The surface covered by the binder ran from a helix displaying an arginine and a tyrosine to a neighbouring patch of strands and loops, where aspartates lay beside hydrophobic side chains. It belonged to a polymerase beta nucleotidyltransferase domain-containing protein from Actinomycetes, possibly represented here by a single domain. The binder was an antibody Fv.

Target sequence: MGPHLIVSNAFADVANIDLLLIFGSWAARYHGQPGPPPNDLDILAVGNPDRAAVYQAADKVQELTGMPVNPVIASQERWNDDNDPLMTEIRSSPRVEVSRS

Starting Fv: VH: QVQLQQSGPRLVRPSQTLSLTCAISGDSISNSSYLWSWIRQSPSRGLEWLGRTYYRSSWRNDYAVSVKSRITVNPDTSRNQFTLQLNSVTPEDTALYYCARAGKLYKYMIVNYFEYWGQGTLVTVSS VL: QSALTQPASVSGSPGQSITISCTGTSSDVGYFDDVNWYQQHPDKAPKVLLYEVDIRPSGVSSRFSGSKSGNTASLTISGLQAEDQADYHCSSAISDSEIVFGGGTKLTVL

Predicted starting complex, target first:
């Protein structure tokens, strides 16, 4: 099972996420950009989720993939802030949106 | 399970250097998910965070502004321990000193609570 | 004064709820999510009760809950028990690289 499907399942029950995505080198490789295999999994949850639930889901993904998981939680306001360096970098780089069922 | 065992002298004279050691079992000091910290406690001042060492691409340190000019925290990977050195001590440095592991260190954030603590070392600074 | 202000003491009777406050500024408690609570019994090291305002580590009773409003974080203990008699400390990040503690609160169970 690919990491994005594992993320989808692990975050399925986390309420109040408006947008869930994978970014960083994994997302770049997923979209076909060349480079070394990713060593970790960078995940952005946009919204107002329960932070404990996000950390628990991230730990579950790490357990199942064997990859270090790096969660980021951002409000809609932060996600849309053109002055936020991390959000700007994510918006300008490859991403994989993760649908939750 | 993770345990932190402290050692070091309990009496230090003014102007000398306070030196303490924290030995780690059940984890590695090189575990890049955690931060290795010193905290002290006195009746008049309560708990005071002093500083930490951690590994992120290289060994890094953060120190409280109040002691930054006098403090050094060093890892010792060969002995799986870390040390506190506090220079030029005065009687106001008399306190119960704790080492502690903080975690988790993520790439983009620190979840920064102290889950494991050493047993504490009461250090008296007196002539 | 300490960086974070806590009441020096609080008391309550068994079964009651009590709340301990931790007041900082818009640059620390009001800014960072890294606000934590510790319980300390006599002659023991502190034990974490809550981290990031309201998250309980595994093994911490659901009687302990946390919240934050503006520059003040709160620890609430419901169903007060004799063993809750202890000192309680809050902490907050004040920058990406520095942490401060409150002055501590002694809880007496009557």
């Amino acid at each position: 099972m690919g990491p994005h499907l594992i993320v989808s399942n692990a975050f399925a029950d986390v309420a109040n996420i408006d947008l869930l995505l994978i970014f960083g080198s994994w997302a770049a490789r997923y979209h076909g950009q060349p480079g070394p295999p990713p060593n970790d999994l960078d995940i952005l949850a946009v919204g107002n989720p329960d932070r404990a639930a996000v950390y628990q889901a991230a730990d579950k993904v790490q357990e199942l993939t064997g990859m270090p998981v790096n969660p980021v939680i951002a409000s809609q306001e932060r996600w849309n802030d053109d002055n936020d360096p991390l959000m700007t970098e994510i918006r300008s780089s490859p991403r994989v949106e993760v649908s939750r069922s | 399970q993770v345990q932190l065992q402290q050692s070091g002298p309990r009496l230090v004279r003014p102007s000398q250097t306070l030196s303490l050691t924290c030995a780690i079992s059940g984890d590695s000091i090189s575990n890049s998910s955690y931060l290795w910290s010193w905290i002290r406690q006195s009746p008049s001042r309560g708990l005071e965070w002093l500083g930490r060492t951690y590994y992120r691409s290289s060994w890094r340190n953060d120190y409280a502004v109040s002691v930054k000019s006098r403090i050094t925290v060093n890892p010792d990977t060969s002995r799986n321990q870390f040390t506190l050195q506090l220079n030029s001590v005065t009687p106001e440095d008399t306190a119960l000193y704790y080492c502690a592991r903080a975690g988790k260190l993520y790439k983009y954030m620190i979840v920064n609570y102290f889950e494991y603590w050493g047993q504490g070392t009461l250090v008296t600074v007196s002539s | 004064q300490s960086a974070l202000t806590q009441p020096a003491s609080v008391s309550g009777s068994p079964g009651q709820s009590i709340t301990i406050s931790c007041t900082g500024t818009s640059s620390d408690v009001g800014y960072f999510d890294d606000v934590n609570w510790y319980q300390q019994h006599p002659d023991k090291a502190p034990k974490v009760l809550l981290y990031e305002v309201d998250i309980r580590p595994s093994g911490v009773s659901s009687r302990f809950s946390g919240s934050k409003s503006g520059n003040t974080a709160s620890l609430t203990i419901s169903g007060l028990q004799a063993e809750d008699q202890a000192d309680y400390h809050c902490s907050s990040a004040i920058s990406d690289s520095e942490i401060v503690f409150g002055g501590g609160t002694k809880l007496t169970v009557l």

All structures were modelled, and every effect on binding was a computational judgement of the interface, not a measurement. Binder residues carry H: or L: for the heavy or light chain, target residues have no prefix, and numbering is sequential along each chain.

In the starting model, CDR-H3 covered the strand patch. H:Y106 rested on P71, H:K107 paired with D40 and D42, and H:Y108 nestled among F23, D42, N70, V72 and L86. Further along the loop, H:M109 and H:V111 touched Y55 on the helix, while CDR-L2 engaged R51, A52 and Y55. Each design was built on and compared with the best so far, called the reference, which was initially this Fv.

The first design carried H:Y106->F, and predicted affinity decreased sharply. The tyrosine had lain against P71, but with phenylalanine the complex could not be modelled reliably. Since the two side chains differ only by a hydroxyl, that group presumably mattered, although the contact with P71 did not reveal why.

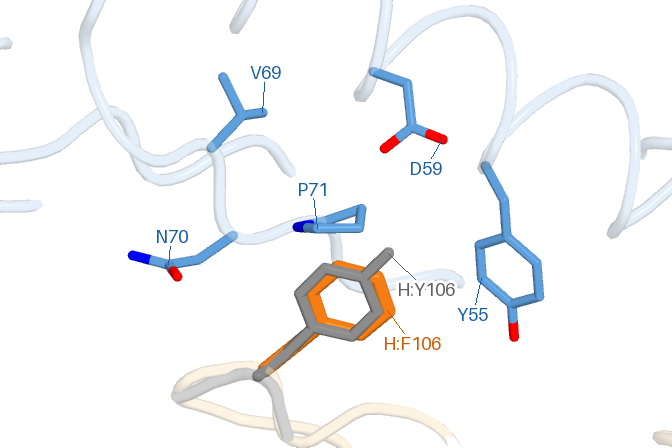
H:Y106->F near Y55, D59 and P71, with the old side chain in gray, the new one in orange and target residues in blue. Here and below, any dashes link polar atoms that lie close in one sampled model; the description keeps to bonds found in a majority of the models.

At the same position, H:Y106->K was predicted to be strongly deleterious. No trustworthy binding arrangement emerged. A flexible, charged lysine was probably a poor replacement for a flat ring against the ring of P71.

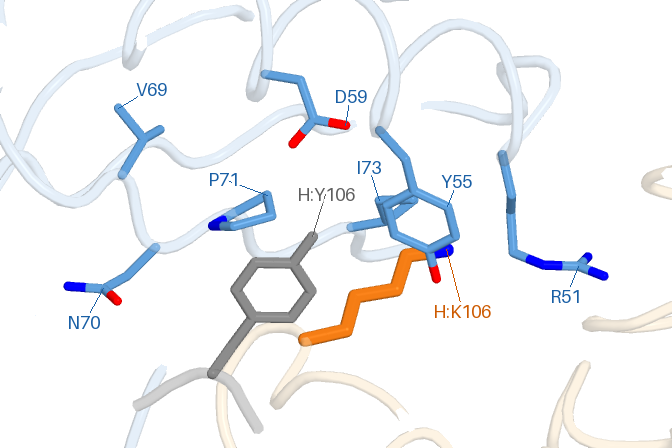
H:Y106->K overlaid on the reference pose, with R51, Y55, D59 and P71.

For H:Y106->M, the predicted effect was negative. Methionine only grazed P71, H:K107 lost its backbone hydrogen bond to N70, and H:V111 left Y55. The light chain lost a backbone hydrogen bond to R51 but gained other contacts, including a salt bridge from L:D33 to R51. These scattered changes suggested that the tyrosine helped to position the whole loop.

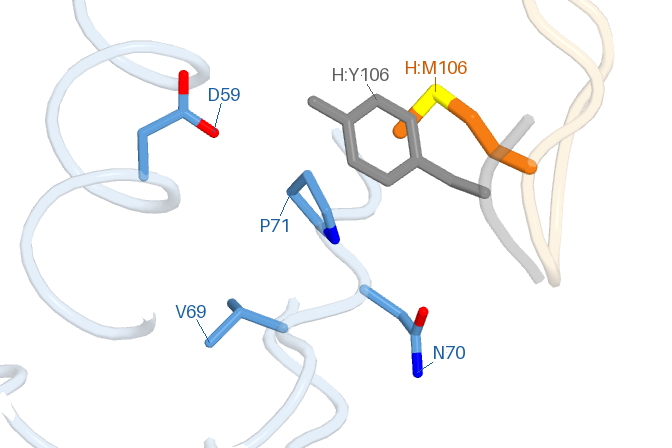
H:Y106->M beside D59, V69, N70 and P71.

The pair H:Y106->N/L:E52->Y greatly decreased predicted affinity. It removed both the ring on P71 and a CDR-L2 glutamate that had formed a salt bridge with R51 and a hydrogen bond to Y55. The new model was too uncertain to read contacts from, and the loss could not be divided between the substitutions.

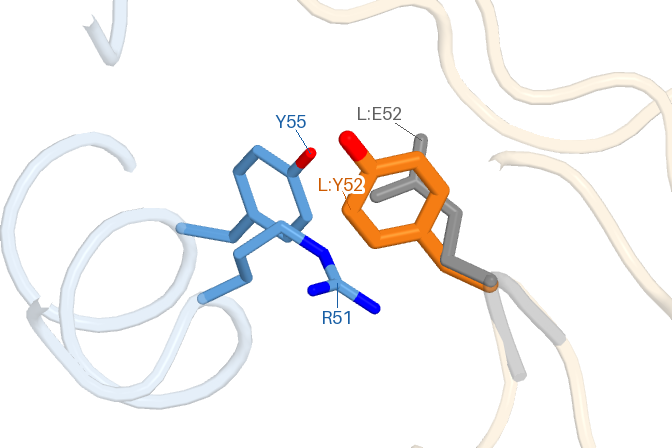
L:E52->Y superimposed on the reference pose, next to R51 and Y55.

With H:K104->R/H:M109->Q, predicted affinity increased. The lysine at H:104 had scarcely reached D59, whereas arginine formed a salt bridge with it, plausibly helped by its longer reach and broad guanidinium group. At H:109, a hydrogen bond from glutamine to Y55 replaced the packing of methionine. Either CDR-H3 change could have been responsible, and both were carried forward in the new reference.

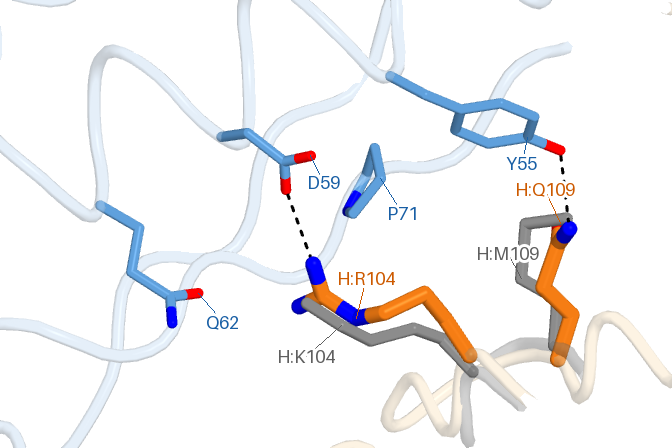
H:K104->R/H:M109->Q with Y55, D59, Q62 and P71.

In CDR-H1, H:L35->P was predicted to be deleterious. Neither residue made lasting contact with the target, so the interface offered no explanation. Proline restricts the backbone and lacks an amide hydrogen, and it may have disturbed the antibody's own structure.

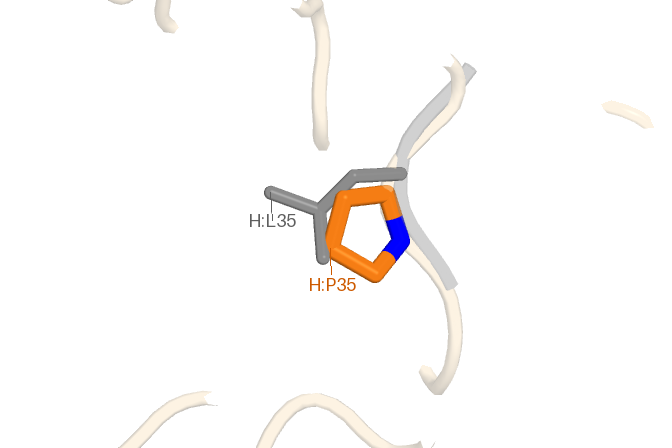
H:L35->P, with no target residue near enough to be drawn.

The predicted effect of H:Y106->H/L:D33->E was strongly negative. In the reference, H:Y106 touched both Y55 and P71, and histidine held on to neither. In CDR-L1, the aspartate had only brushed R51, while glutamate hydrogen-bonded to S75 and nearby L:Y31 picked up E77, R78 and D81. Meanwhile, the salt bridges from H:R104 to D59 and from L:D54 to R51 disappeared. The Fv appeared to have shifted, making new contacts at the expense of established ones, though neither substitution could be singled out.

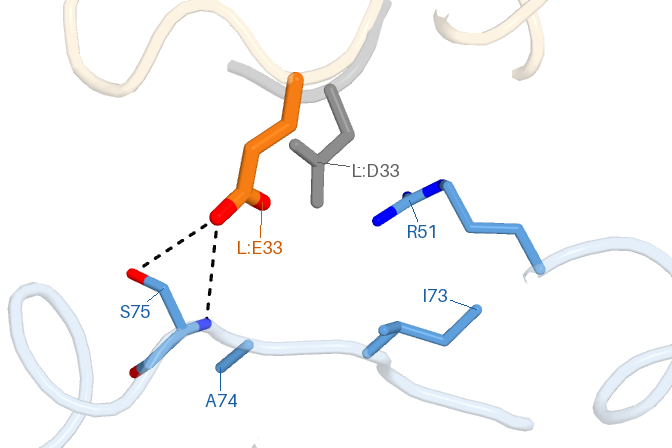
L:D33->E near R51, I73, A74 and S75, with the old binder laid onto the new pose.

Predicted affinity decreased with the charge reversal L:D54->K. The aspartate had formed a salt bridge with R51, but lysine found no stable partner, and L:E52 also lost its backbone hydrogen bond to R51. A likely reading was that a positive charge at this CDR-L2 position repelled the arginine.

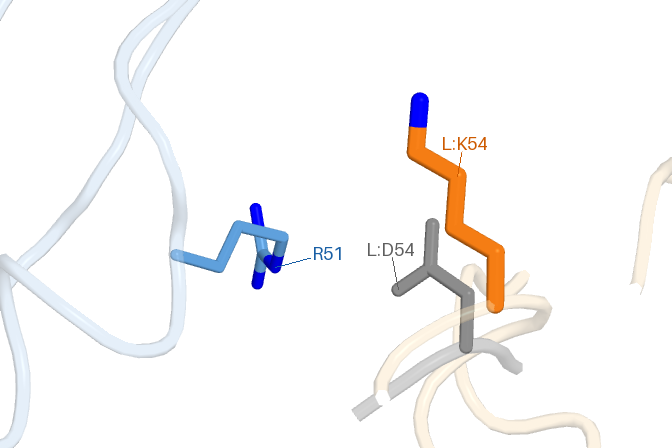
L:D54->K and the target's R51.

Combining H:Y108->H/L:V53->P caused a large decrease in predicted affinity. Histidine kept the tyrosine's hydrogen bond to D42 and its contacts with F23, V72 and L86, but the smaller ring no longer packed against D42 or N70. In CDR-L2, the valine's marginal contact with R51 vanished, as did the L:E52 backbone hydrogen bond and the L:D54 salt bridge to that arginine. An underfilled site, a loop distorted by proline, or both could have accounted for the result.

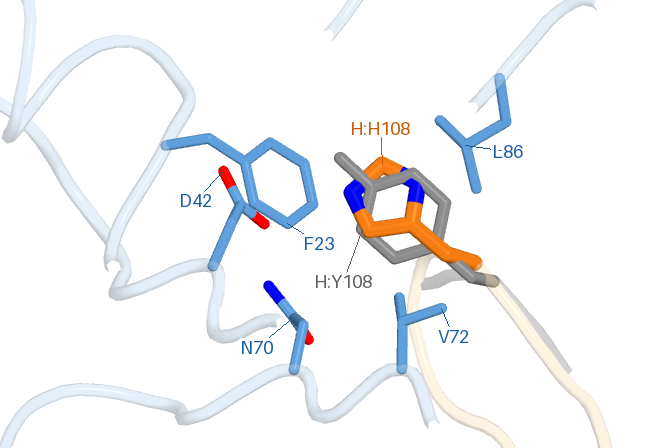
H:Y108->H among F23, D42, N70, V72 and L86.

The substitution L:D54->Y was predicted to be beneficial. Tyrosine gave up the salt bridge, but it lay against R51 and hydrogen-bonded to both D50 and the R51 backbone. A negative charge was therefore not required here in the model. Arginine offers a broad surface as well as a charge, and a ring with a polar tip apparently used this spot better. This design became the reference.

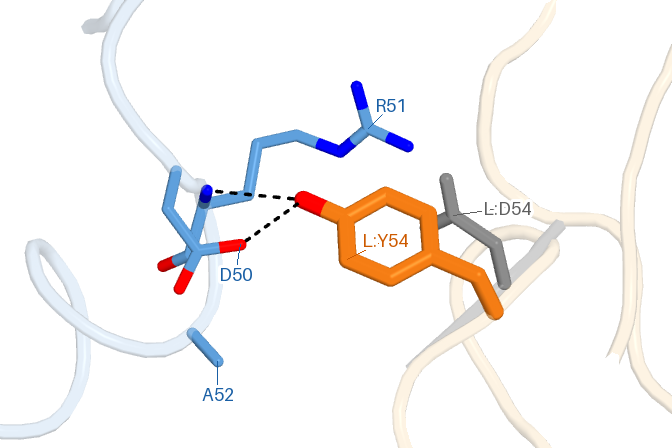
L:D54->Y alongside D50, R51 and A52.

Next came L:Y54->D/L:I55->L, which was predicted to be roughly neutral. The restored aspartate traded the tyrosine's contacts for the salt bridge with R51. Leucine touched only R51, where isoleucine had also reached A52 and Y55. The reversion alone should have been unfavourable, so leucine may have compensated, but its contacts did not show how. The reference kept L:Y54 and L:I55.

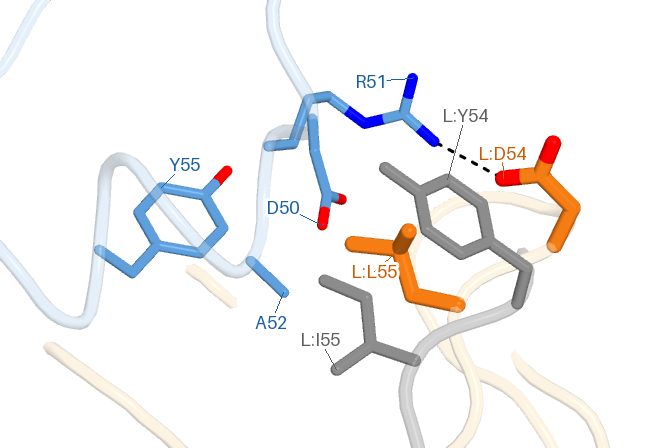
L:Y54->D/L:I55->L facing D50, R51, A52 and Y55.

With L:E52->K, predicted affinity decreased steeply. The glutamate had held R51 through a salt bridge and a backbone hydrogen bond, and Y55 through packing and another hydrogen bond. The lysine variant could not be placed on the target with confidence. Losing the carboxylate probably undid this arrangement, with repulsion from R51 as a possible added cost.

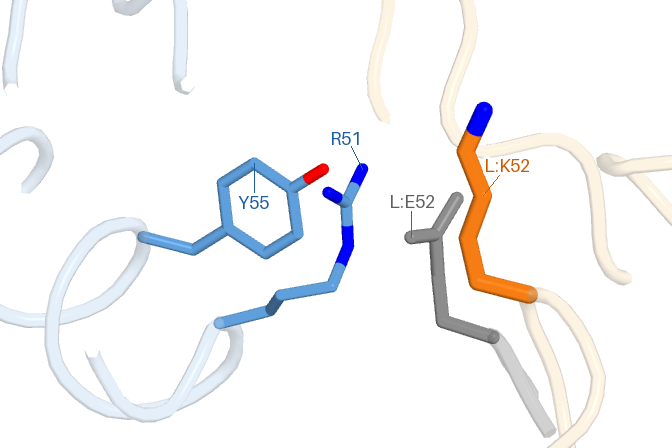
L:E52->K beside R51 and Y55.

The design H:S33->Y/H:K107->Y had a negative predicted effect. In CDR-H1, serine had hardly met Q62, whereas tyrosine hydrogen-bonded to it and leaned on both Q62 and P68. At H:107, tyrosine preserved the contacts with N70 but lost the salt bridges to D40 and D42. That loss may have outweighed the added surface, although neither change was tried alone.

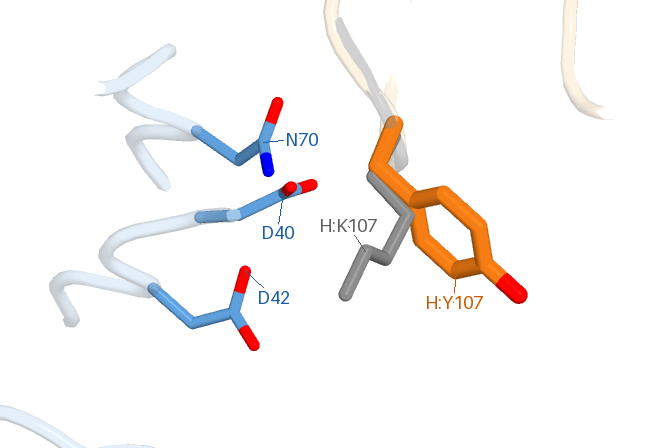
H:K107->Y with D40, D42 and N70.

Together, H:K107->R/L:I55->R were predicted to be highly deleterious. The modelling gave no dependable complex, so the cause remained open. Arginine conserved the charge at H:107 but might have fitted D40 and D42 less well than lysine. At L:55, it put a positive charge where isoleucine had sat against R51, A52 and Y55.

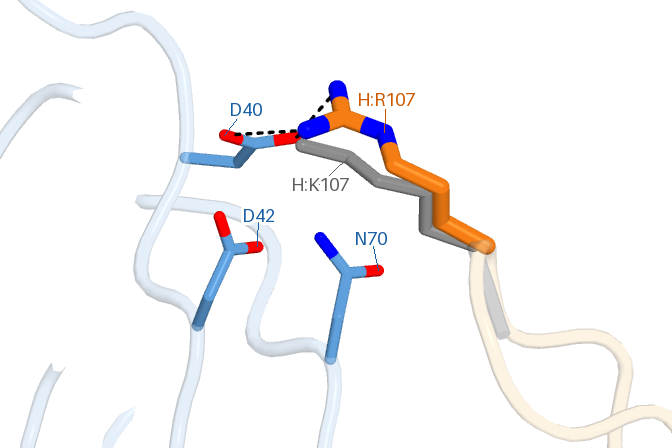
H:K107->R near D40, D42 and N70.

For H:Q109->K, the predicted effect was positive. Lysine hydrogen-bonded to Y55, as glutamine had, and brought its charge close to R51. Like charges would ordinarily repel, so the contacts did not explain the gain. H:K109 was retained in the new reference.

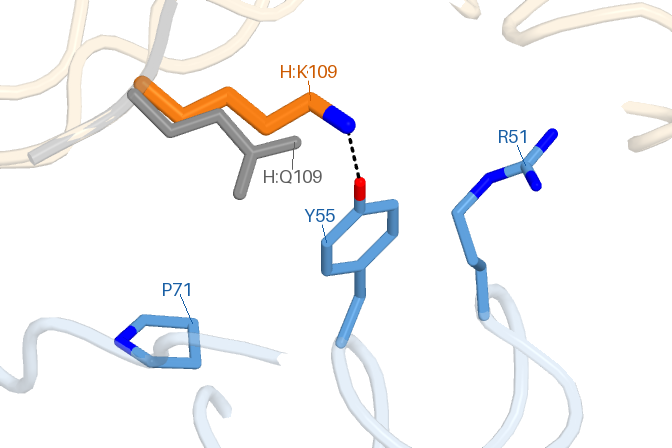
H:Q109->K with R51, Y55 and P71.

In CDR-L2, L:E52->F/L:Y54->H decreased predicted affinity by a wide margin. Phenylalanine rested on A52 and Y55 but made none of the glutamate's polar bonds, and histidine kept only the hydrogen bond to D50. Neither position now engaged R51. In CDR-H3, H:K107 lost D40, H:V111 lost Y55, and H:K109 packed against Y55 instead of hydrogen-bonding to it. Releasing R51 may thus have unsettled both chains, though each substitution's share was unknown.

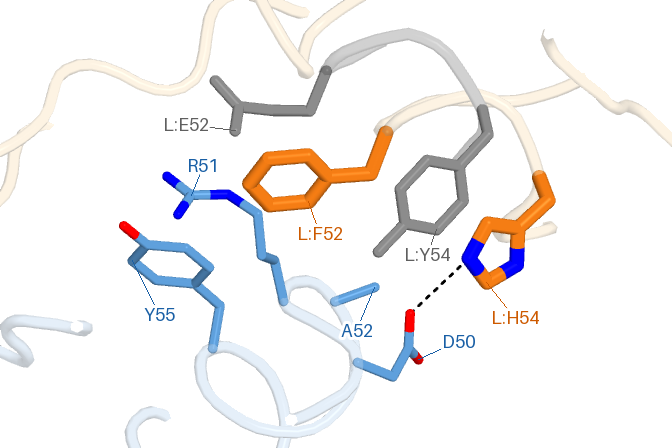
L:E52->F/L:Y54->H opposite D50, R51, A52 and Y55.

The best design overall carried H:K104->R/H:M109->K/L:D54->Y relative to the starting Fv. Its predicted affinity was much higher, and its interface was modelled with confidence.

Final Fv: VH: QVQLQQSGPRLVRPSQTLSLTCAISGDSISNSSYLWSWIRQSPSRGLEWLGRTYYRSSWRNDYAVSVKSRITVNPDTSRNQFTLQLNSVTPEDTALYYCARAGRLYKYKIVNYFEYWGQGTLVTVSS VL: QSALTQPASVSGSPGQSITISCTGTSSDVGYFDDVNWYQQHPDKAPKVLLYEVYIRPSGVSSRFSGSKSGNTASLTISGLQAEDQADYHCSSAISDSEIVFGGGTKLTVL

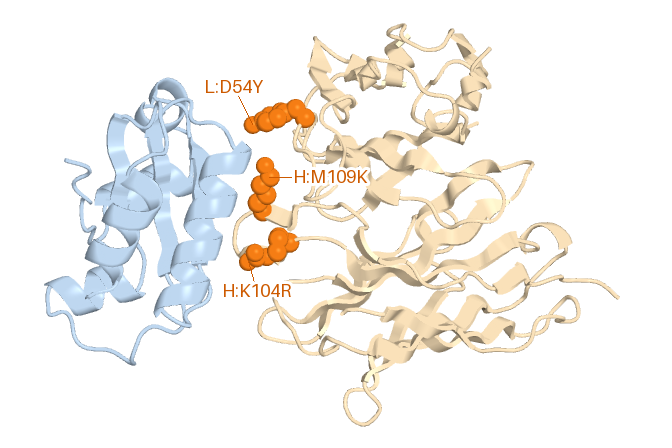
The whole final complex, with the target in pale blue, the binder in pale orange and side chains that differ from the start as orange spheres.

Taken together, the predictions favoured a CDR-H3 that combined positive charges with aromatic rings. H:K107 served D40 and D42, while H:R104 paired with D59 and, in the final model, hydrogen-bonded to Q62. Tyrosine at H:106, lying on Y55 and P71, was preferred to every replacement tried, and H:Y108 occupied the site lined by F23, V72 and L86. At H:109, lysine, a long hydrogen-bond donor to Y55, was favoured over glutamine.

Around R51 and Y55, the predictions favoured glutamate at L:52, tyrosine at L:54 and a branched hydrophobic side chain at L:55. They argued against lysine at L:52 or L:54, against proline at H:35, and against designs that gained peripheral contacts while giving up salt bridges to the target's aspartates.